Minibinder design against molybdopterin synthase subunit MoaE

The target is the molybdopterin synthase subunit MoaE from Methanomicrobiaceae.

Target sequence: MTEISVRVTNNDADIAKLVESAKSSAMGAIVVFDGIVRDDDIEWIELSAYEEGALREFEAIREDAIKKFGLLSVDIIHRTGRLKPGDNILIIVVGSPHRKDALSGCEYILEEIKRRAPVWKKEFRKGEEQWVDPHINKKNIE

Starting binder sequence: MTEEEKEVEKLLEKSGNKELRKIFEEAVEMGLERLIRNILLILIDWKEKGDDKAFKEMVESKSFQRFVEASKKGLLI

A model of the two together, with the target as the first chain:
Amino acid sequence: MTEISVRVTNNDADIAKLVESAKSSAMGAIVVFDGIVRDDDIEWIELSAYEEGALREFEAIREDAIKKFGLLSVDIIHRTGRLKPGDNILIIVVGSPHRKDALSGCEYILEEIKRRAPVWKKEFRKGEEQWVDPHINKKNIE
Amino acid sequence: MTEEEKEVEKLLEKSGNKELRKIFEEAVEMGLERLIRNILLILIDWKEKGDDKAFKEMVESKSFQRFVEASKKGLLI
Repeated sequence: MTEISVRVTNNDADIAKLVESAKSSAMGAIVVFDGIVRDDDIEWIELSAYEEGALREFEAIREDAIKKFGLLSVDIIHRTGRLKPGDNILIIVVGSPHRKDALSGCEYILEEIKRRAPVWKKEFRKGEEQWVDPHINKKNIE
Repeated sequence: MTEEEKEVEKLLEKSGNKELRKIFEEAVEMGLERLIRNILLILIDWKEKGDDKAFKEMVESKSFQRFVEASKKGLLI
């Protein structure tokens, strides 16, 4: 029984620690999904959530996945707040006795989060509204 | 009308919450599926717990209202 299985937080997570914490004697596979902020000419994003709704959906998705795929452990961590390219957004850690169930379960969880989670973002893009360093601007113009 | 929408309608009639009904009707008209699902979950929690005060507070909360506005603006991810 995990102490904290689903979280909505502005704090990053230690993925290596989550993986170690998920291990148990019956477990034969762990799968991690790590969703990150892409570097698509974005300076930062602001992630927001209806937190009680997100926690409710994540727990329901977790319980469903455990039942459907026979999973031993599921952690879902979704970040909120200001994030920059390279920062983690969504971390899913799934453990099961067998690799096929861990892989399938992780995919199921991800797709359900994308369909159900009450989360949204606002993007703040580079170079649209302000003075830029001439060296940076020379590269972009050419 | 989807199965979720039928269940929401049933529970909304029982709750009598006019603000949530208005939000639901807009969500259906605009096809805001995640909002509709979250309305259902609020109603199920209310039905199970019977806590009218907590239910009203959730509907009126800034967190839920911001989610409603984000849904209507197409900002959900």

All structures and effects described here come from computation, and none from experiment.

Candidate 1. Once R34K is introduced, the binder becomes a far weaker binder in the prediction. Arg34, on the binder's third helix, lies against the target's Arg115, Arg116 and Ala117 and hydrogen-bonds to the Ala117 backbone. With lysine there, no reliable complex emerges. The charge is unchanged, so the site probably depends on the flat guanidinium group and its several hydrogen-bond donors.

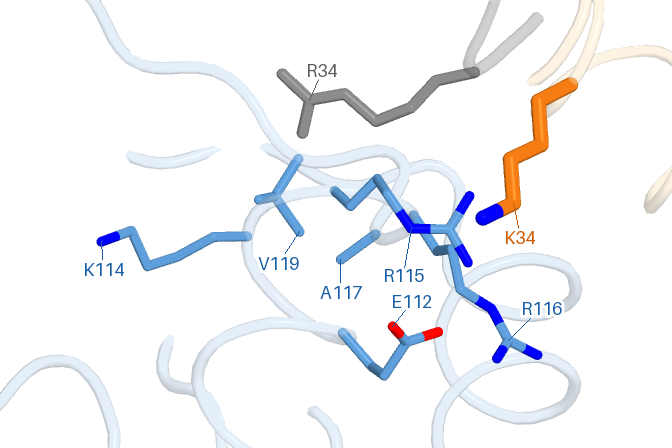
R34K laid onto the parent's pose near target Arg115, Arg116 and Ala117, with the old side chain gray, the new one orange and target residues blue. These views use one predicted model apiece and draw its polar contacts as dashes; the description keeps to bonds found in a majority of the models.

Candidate 2. I77L on the binder leaves predicted binding level with the parent. Either residue, at the end of the binder's C-terminal loop, touches the target strand at Val119, Trp120 and Lys121 and forms a main-chain hydrogen bond with Val119. That bond should care little about how the side chain branches. Ile77 stays.

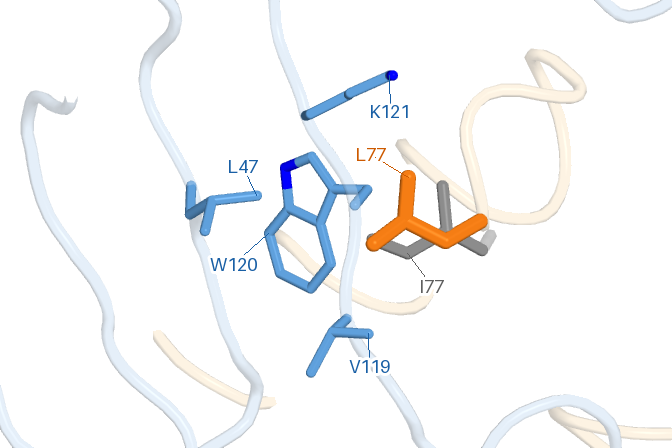
I77L with target Val119, Trp120 and Lys121.

Candidate 3. When L75P is introduced into the parent, predicted binding declines sharply. Leu75, in the same loop, rests on the target's Trp120, whereas the proline variant cannot be placed on the target with confidence. Proline restricts the backbone and lacks an amide hydrogen, which may keep the loop from lying along the target strand.

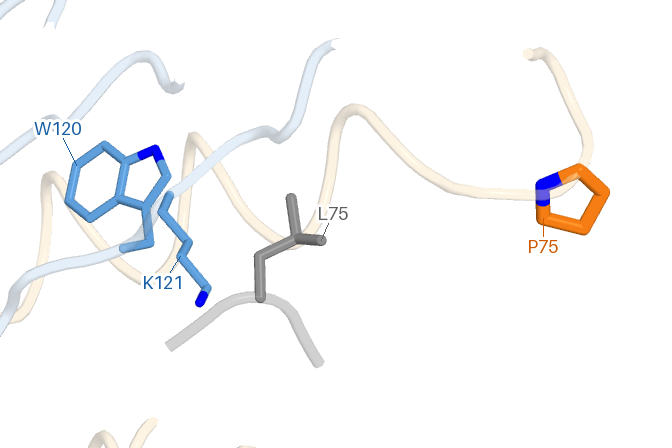
L75P laid onto the parent's pose beside target Trp120 and Lys121.

Candidate 4. With N38M, the binder is predicted to bind more tightly. Asn38, on the third helix, reaches only the target's Pro118. Methionine keeps that contact and extends to Tyr50, Gly53 and Glu57. Its long, flexible chain appears to fill space that asparagine leaves open, between Pro118 and the target helix bearing Gly53. This candidate becomes the parent.

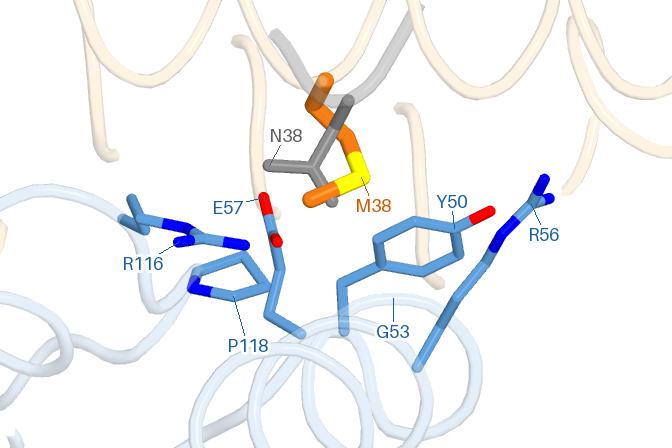
N38M among target Tyr50, Gly53, Glu57 and Pro118.

Candidate 5. M58K on the binder raises predicted binding above the parent's. Met58, on the fourth helix, leans on the target's Tyr50, while lysine lies along Glu52 and forms a salt bridge with it. Elsewhere, the binder's Leu41 gains a backbone hydrogen bond to target Arg56, and Arg34 loses some packing against Ala117. A charged side chain plausibly suits this polar part of the target better than a hydrophobic one. M58K is carried forward alongside Met38.

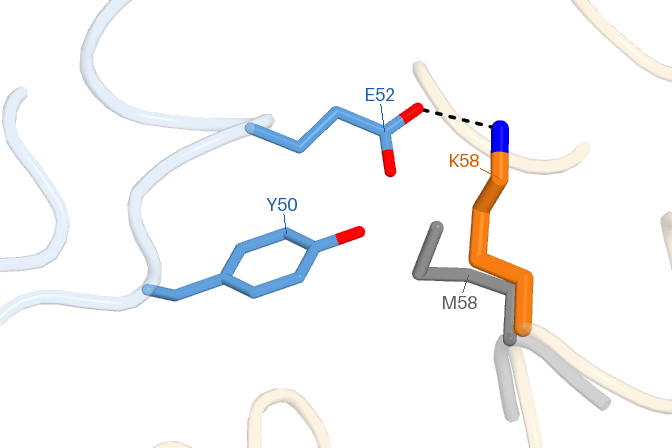
M58K with target Tyr50 and Glu52.

Candidate 6. When K58E is introduced, modelled binding holds steady. The bridge to target Glu52 goes, but glutamate forms another with Arg56 and both touches and hydrogen-bonds to Tyr50. The binder's Arg34 and Ile42 pick up contacts, while Leu41 and Leu75 give some up. With an acid and a base both within reach on the target, either charge can apparently find a partner. The parent keeps Lys58.

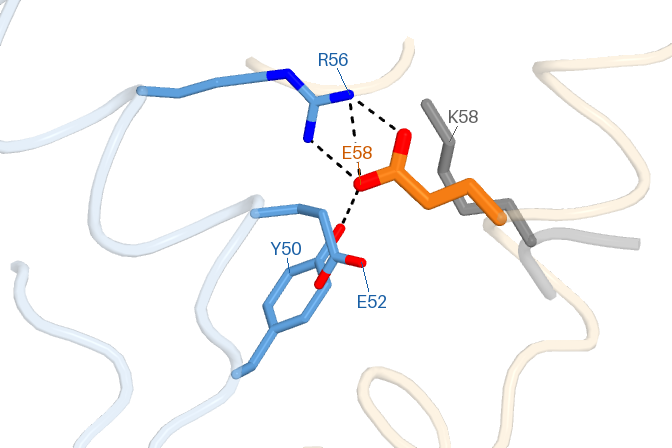
K58E with target Tyr50, Glu52 and Arg56.

Candidate 7. F64L makes the binder weaker in the model. Phe64, on the fifth helix, sits against the target's Tyr50, and so does leucine, perhaps less snugly without an aromatic face. The binder's Asp45 also comes near the like-charged target Glu52, and Leu75 loses a main-chain hydrogen bond that it makes with Lys121 in the parent. Any of these changes could contribute.

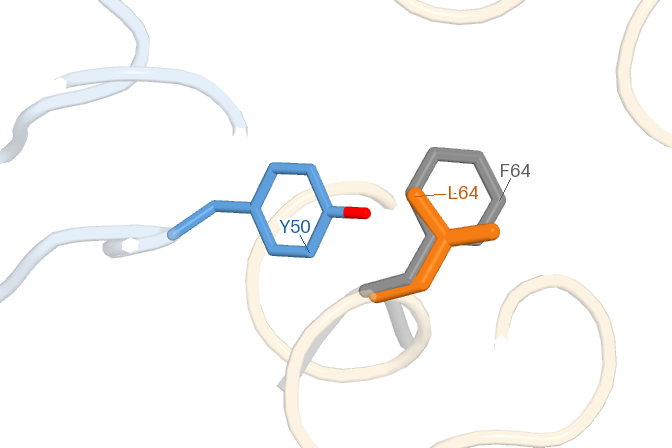
F64L beside target Tyr50.

Candidate 8. L75M leaves predicted binding about where it is in the parent. Methionine preserves the contact with target Trp120 and the main-chain bond to Lys121, and also reaches Lys122, to no evident benefit. Taken with the proline result, this suggests that the position accepts different hydrophobic side chains as long as its backbone is unconstrained. Leu75 is retained.

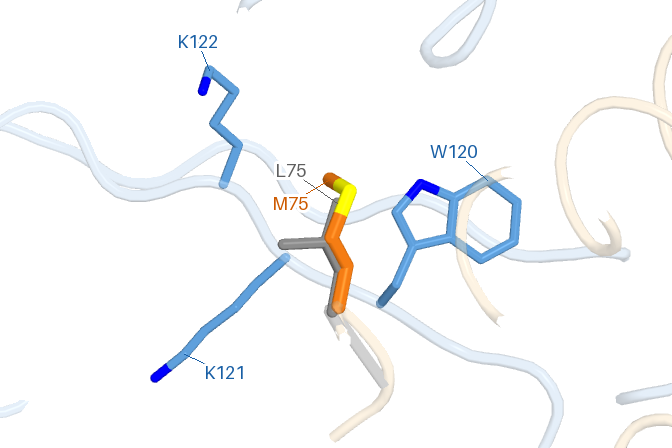
L75M with target Trp120, Lys121 and Lys122.

Candidate 9. When R37F enters the parent, computed binding falls steeply. Arg37, on the third helix, lies against the target's Glu57 and Arg116, forming a salt bridge with the former despite the positive charge of the latter. Phenylalanine only touches Glu57, and the binder's Lys58 ends up near the like-charged target Arg56. A bulky, uncharged ring seems a poor match for this charged patch.

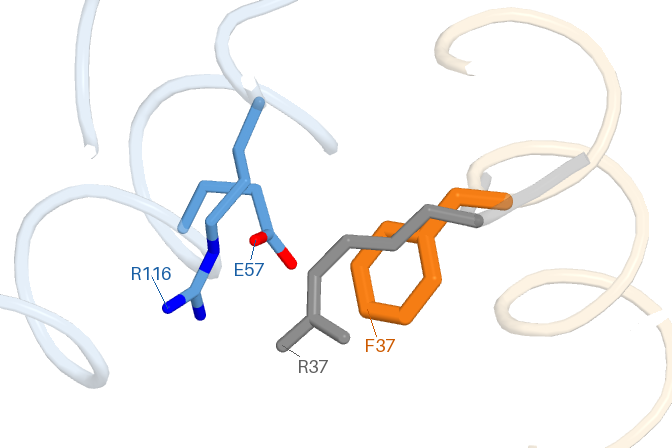
R37F with target Glu57 and Arg116.

Candidate 10. Once R66K is introduced, the binder is predicted to be neither tighter nor weaker. Arg66, on the fifth helix, hydrogen-bonds to the target's Ser48 and lies across Trp120. Lysine keeps only the Trp120 contact, so the Ser48 bond appears dispensable, and a long chain over the indole may be enough. Arg66 remains.

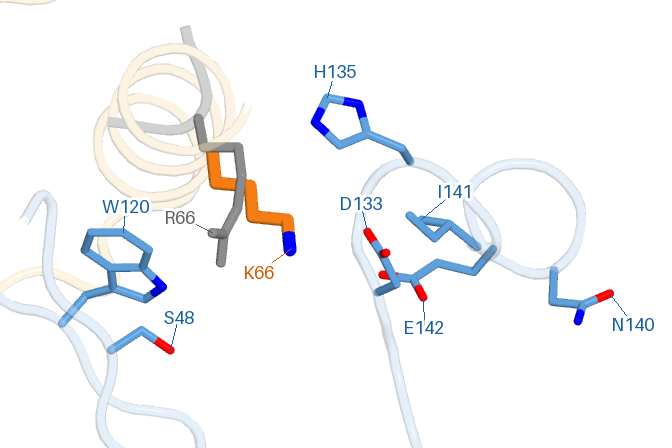
R66K with target Ser48 and Trp120.

Candidate 11. R34D on the binder puts predicted binding far below the parent's. Here Arg34 hydrogen-bonds to the backbone of target Lys114 and Ala117 and rests against Arg115 and Arg116, whereas aspartate merely grazes Arg115. The binder also loses the Arg37 salt bridge and the Leu75 main-chain bond, and its Lys58 approaches target Arg56. An acid might seem suited to this basic stretch, but the likely partners are backbone carbonyls, which need donors. Neither aspartate nor lysine appears to match arginine's combination of reach and donor geometry.

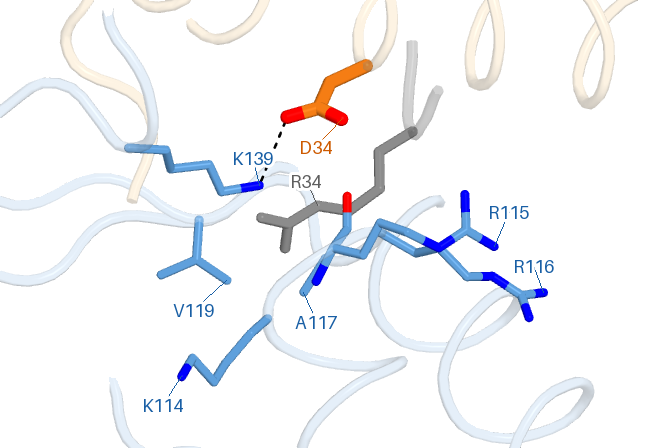
R34D with target Lys114, Arg115, Arg116 and Ala117.

Candidate 12. When M38L is introduced, predicted binding drops a long way. Leucine keeps methionine's contact with target Tyr50 but misses Gly53, Glu57 and Pro118. The damage spreads: the binder's Phe67 leaves Tyr50, Leu76 leaves Trp120 and Arg66 loses its bond to Ser48. Hydrophobicity alone seems insufficient here, and the shorter, branched chain probably has the wrong shape for the space.

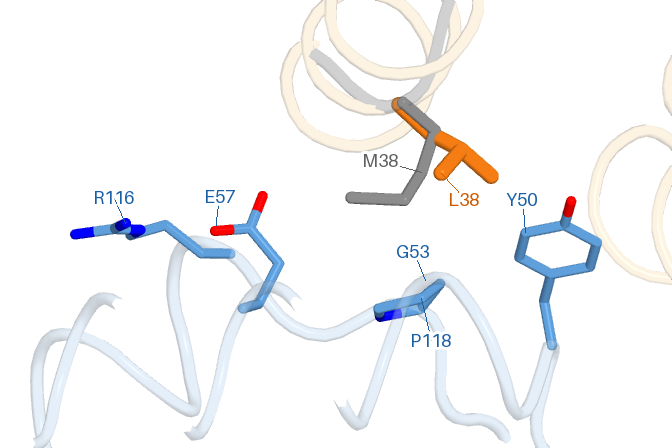
M38L among target Tyr50, Gly53, Glu57 and Pro118.

Candidate 13. With R37I, the modelled binder is weaker. Isoleucine still touches the target's Arg116 but loses Glu57 altogether, and the binder's Leu41 no longer bonds to Arg56. The penalty is smaller than with phenylalanine. Both mutations remove the Glu57 salt bridge, which suggests that it is worth more than any relief from repulsion by Arg116.

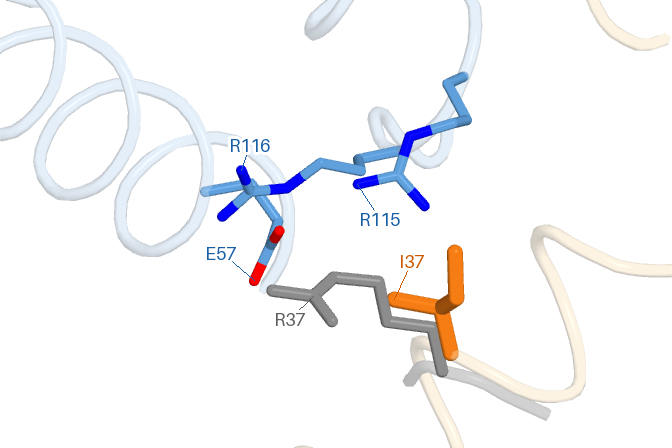
R37I with target Glu57 and Arg116.

Candidate 14. F67H on the binder sends predicted binding far down from the parent. Phe67, on the fifth helix, nestles among the target's Tyr50, Pro118 and Trp120. With histidine, the model finds no dependable binding arrangement. A smaller, polar ring is presumably ill suited to this hydrophobic cluster.

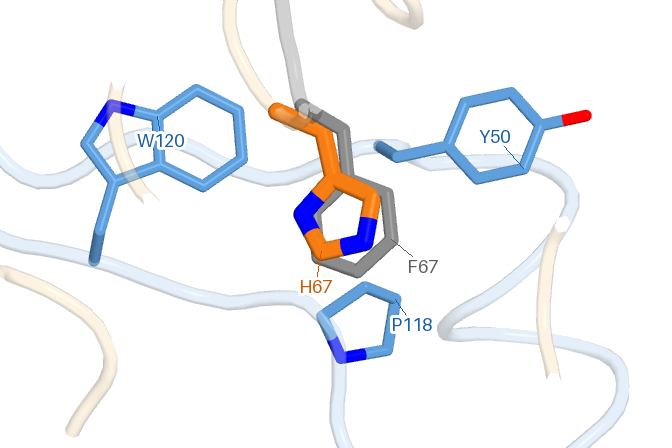
F67H with target Tyr50, Pro118 and Trp120.

Candidate 15. When M38H is introduced into the parent, predicted binding improves. Histidine gives up methionine's contact with target Tyr50, keeps Gly53, Glu57 and Pro118, and adds a hydrogen bond to the Arg116 backbone. The flat ring seems to fill the space while also satisfying a polar group beside it. The gain comes even though the binder's Arg66 loses its Ser48 bond and Arg37 moves near target Arg115. The new parent carries His38 and Lys58.

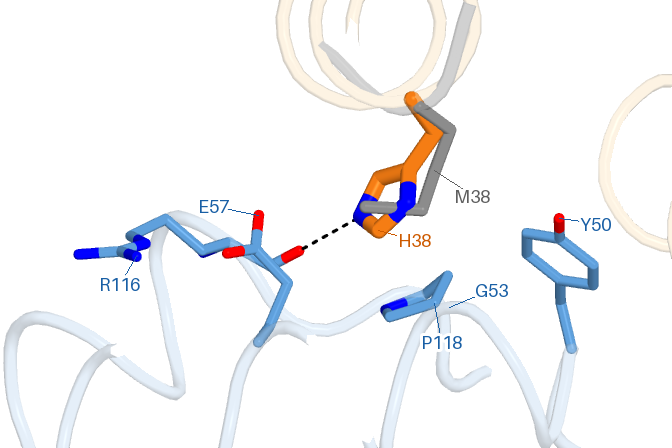
M38H among target Gly53, Glu57, Arg116 and Pro118.

Candidate 16. Once F67M is introduced, the binder is expected to be weaker. Methionine touches target Tyr50, Pro118 and Trp120 just as phenylalanine does. Elsewhere, the binder's Ser63 gains a hydrogen bond to the target's Glu51 backbone, and Leu75 loses its bond to Lys121. The unchanged partners do not explain the decline, though the milder penalty than with histidine fits a site that prefers a side chain both nonpolar and aromatic.

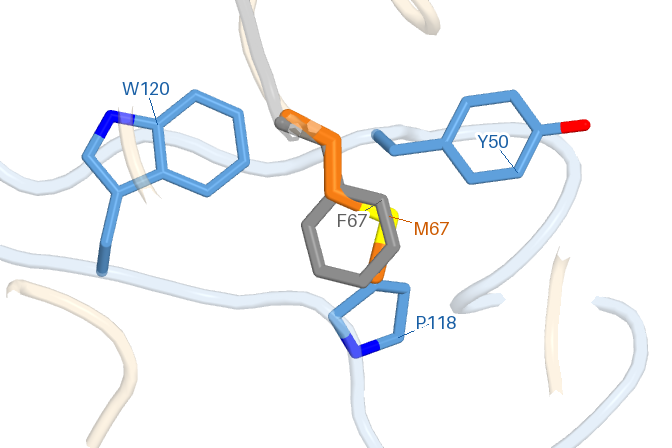
F67M with target Tyr50, Pro118 and Trp120.

Candidate 17. H38A on the binder lowers predicted binding greatly. Alanine touches only target Tyr50, giving up Gly53, Glu57, Pro118 and the Arg116 hydrogen bond, and the binder's Leu75 also loses its main-chain bond. As with leucine, contact with Tyr50 alone looks inadequate. The favored residues here, methionine and histidine, both span from Pro118 to Gly53 and Glu57.

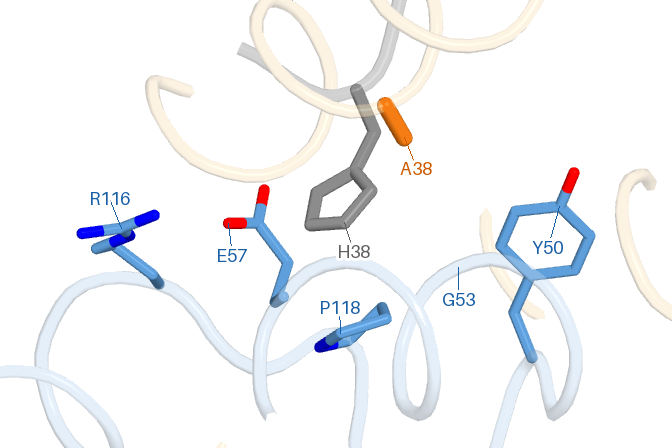
H38A among target Tyr50, Gly53, Glu57, Arg116 and Pro118.

Candidate 18. When I77V is introduced, computed binding is essentially unchanged. Valine keeps the main-chain bond to target Val119 and the contacts with Val119 and Lys121, and it touches Trp120, which isoleucine does not in this parent. As with leucine, the backbone pairing seems to matter more than the choice of aliphatic side chain. Ile77 is kept.

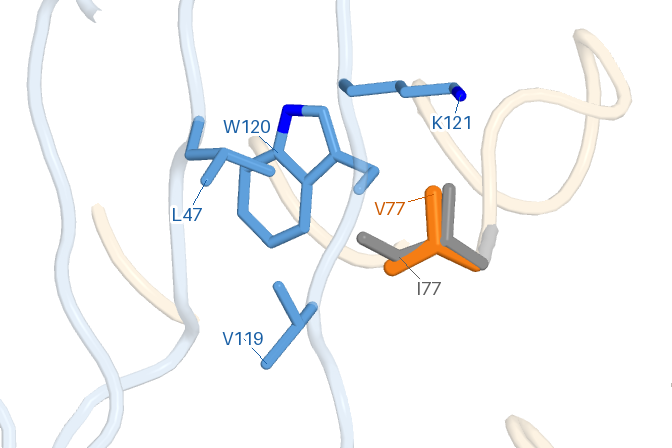
I77V with target Val119, Trp120 and Lys121.

Candidate 19. Once F67H is introduced into the His38 parent, the binder is predicted to be far weaker. His67 holds on to target Trp120 but loses Tyr50 and Pro118, and the binder shifts on the target. Its Arg34 loses contact with Arg115 and Arg116 and its bond to Ala117, and new contacts from Arg37 and His38 do not compensate. The result in both backgrounds suggests that Phe67 helps seat the whole binder.

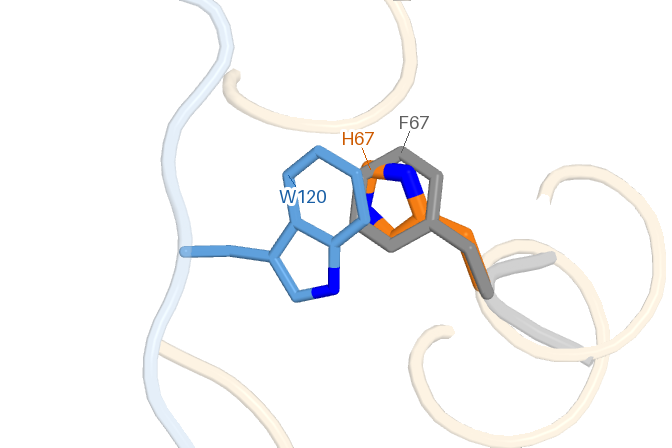
F67H beside target Trp120, with the parent binder laid onto the new pose.

The best design overall is candidate 15, which differs from the start by N38H and M58K. It is predicted to bind far better than the starting binder, and its interface is modelled with confidence.

Final binder sequence: MTEEEKEVEKLLEKSGNKELRKIFEEAVEMGLERLIRHILLILIDWKEKGDDKAFKEKVESKSFQRFVEASKKGLLI

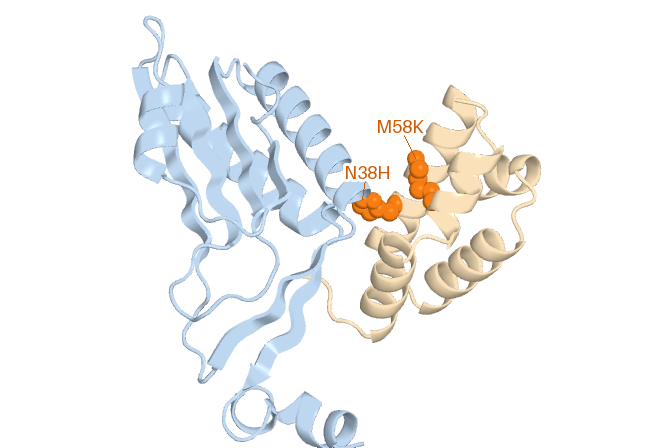
The final complex, with the target pale blue, the binder pale orange and the side chains changed by N38H and M58K as orange spheres.

For this target, the predictions favor an interface built on binder positions 34, 37, 38 and 67. Arginine suits position 34, where it bonds to the target backbone at Lys114 and Ala117, and position 37, where it pairs with Glu57. Position 38 needs a side chain that spans Gly53, Glu57 and Pro118, with histidine, which also bonds to the Arg116 backbone, ahead of methionine. Phenylalanine is preferred at 67, among the target's Tyr50, Pro118 and Trp120, and in support at 64, against Tyr50.

The predictions allow more freedom elsewhere. Position 58 favors a charged residue of either sign, paired with target Glu52 or Arg56, and position 66 takes arginine or lysine. The binder's C-terminal loop accepts leucine or methionine at 75 and isoleucine, leucine or valine at 77, all of which keep its backbone paired with the target strand. The predictions argue against lysine or aspartate at 34, hydrophobic replacements at 37, leucine or alanine at 38, leucine at 64, methionine and especially histidine at 67, and proline at 75.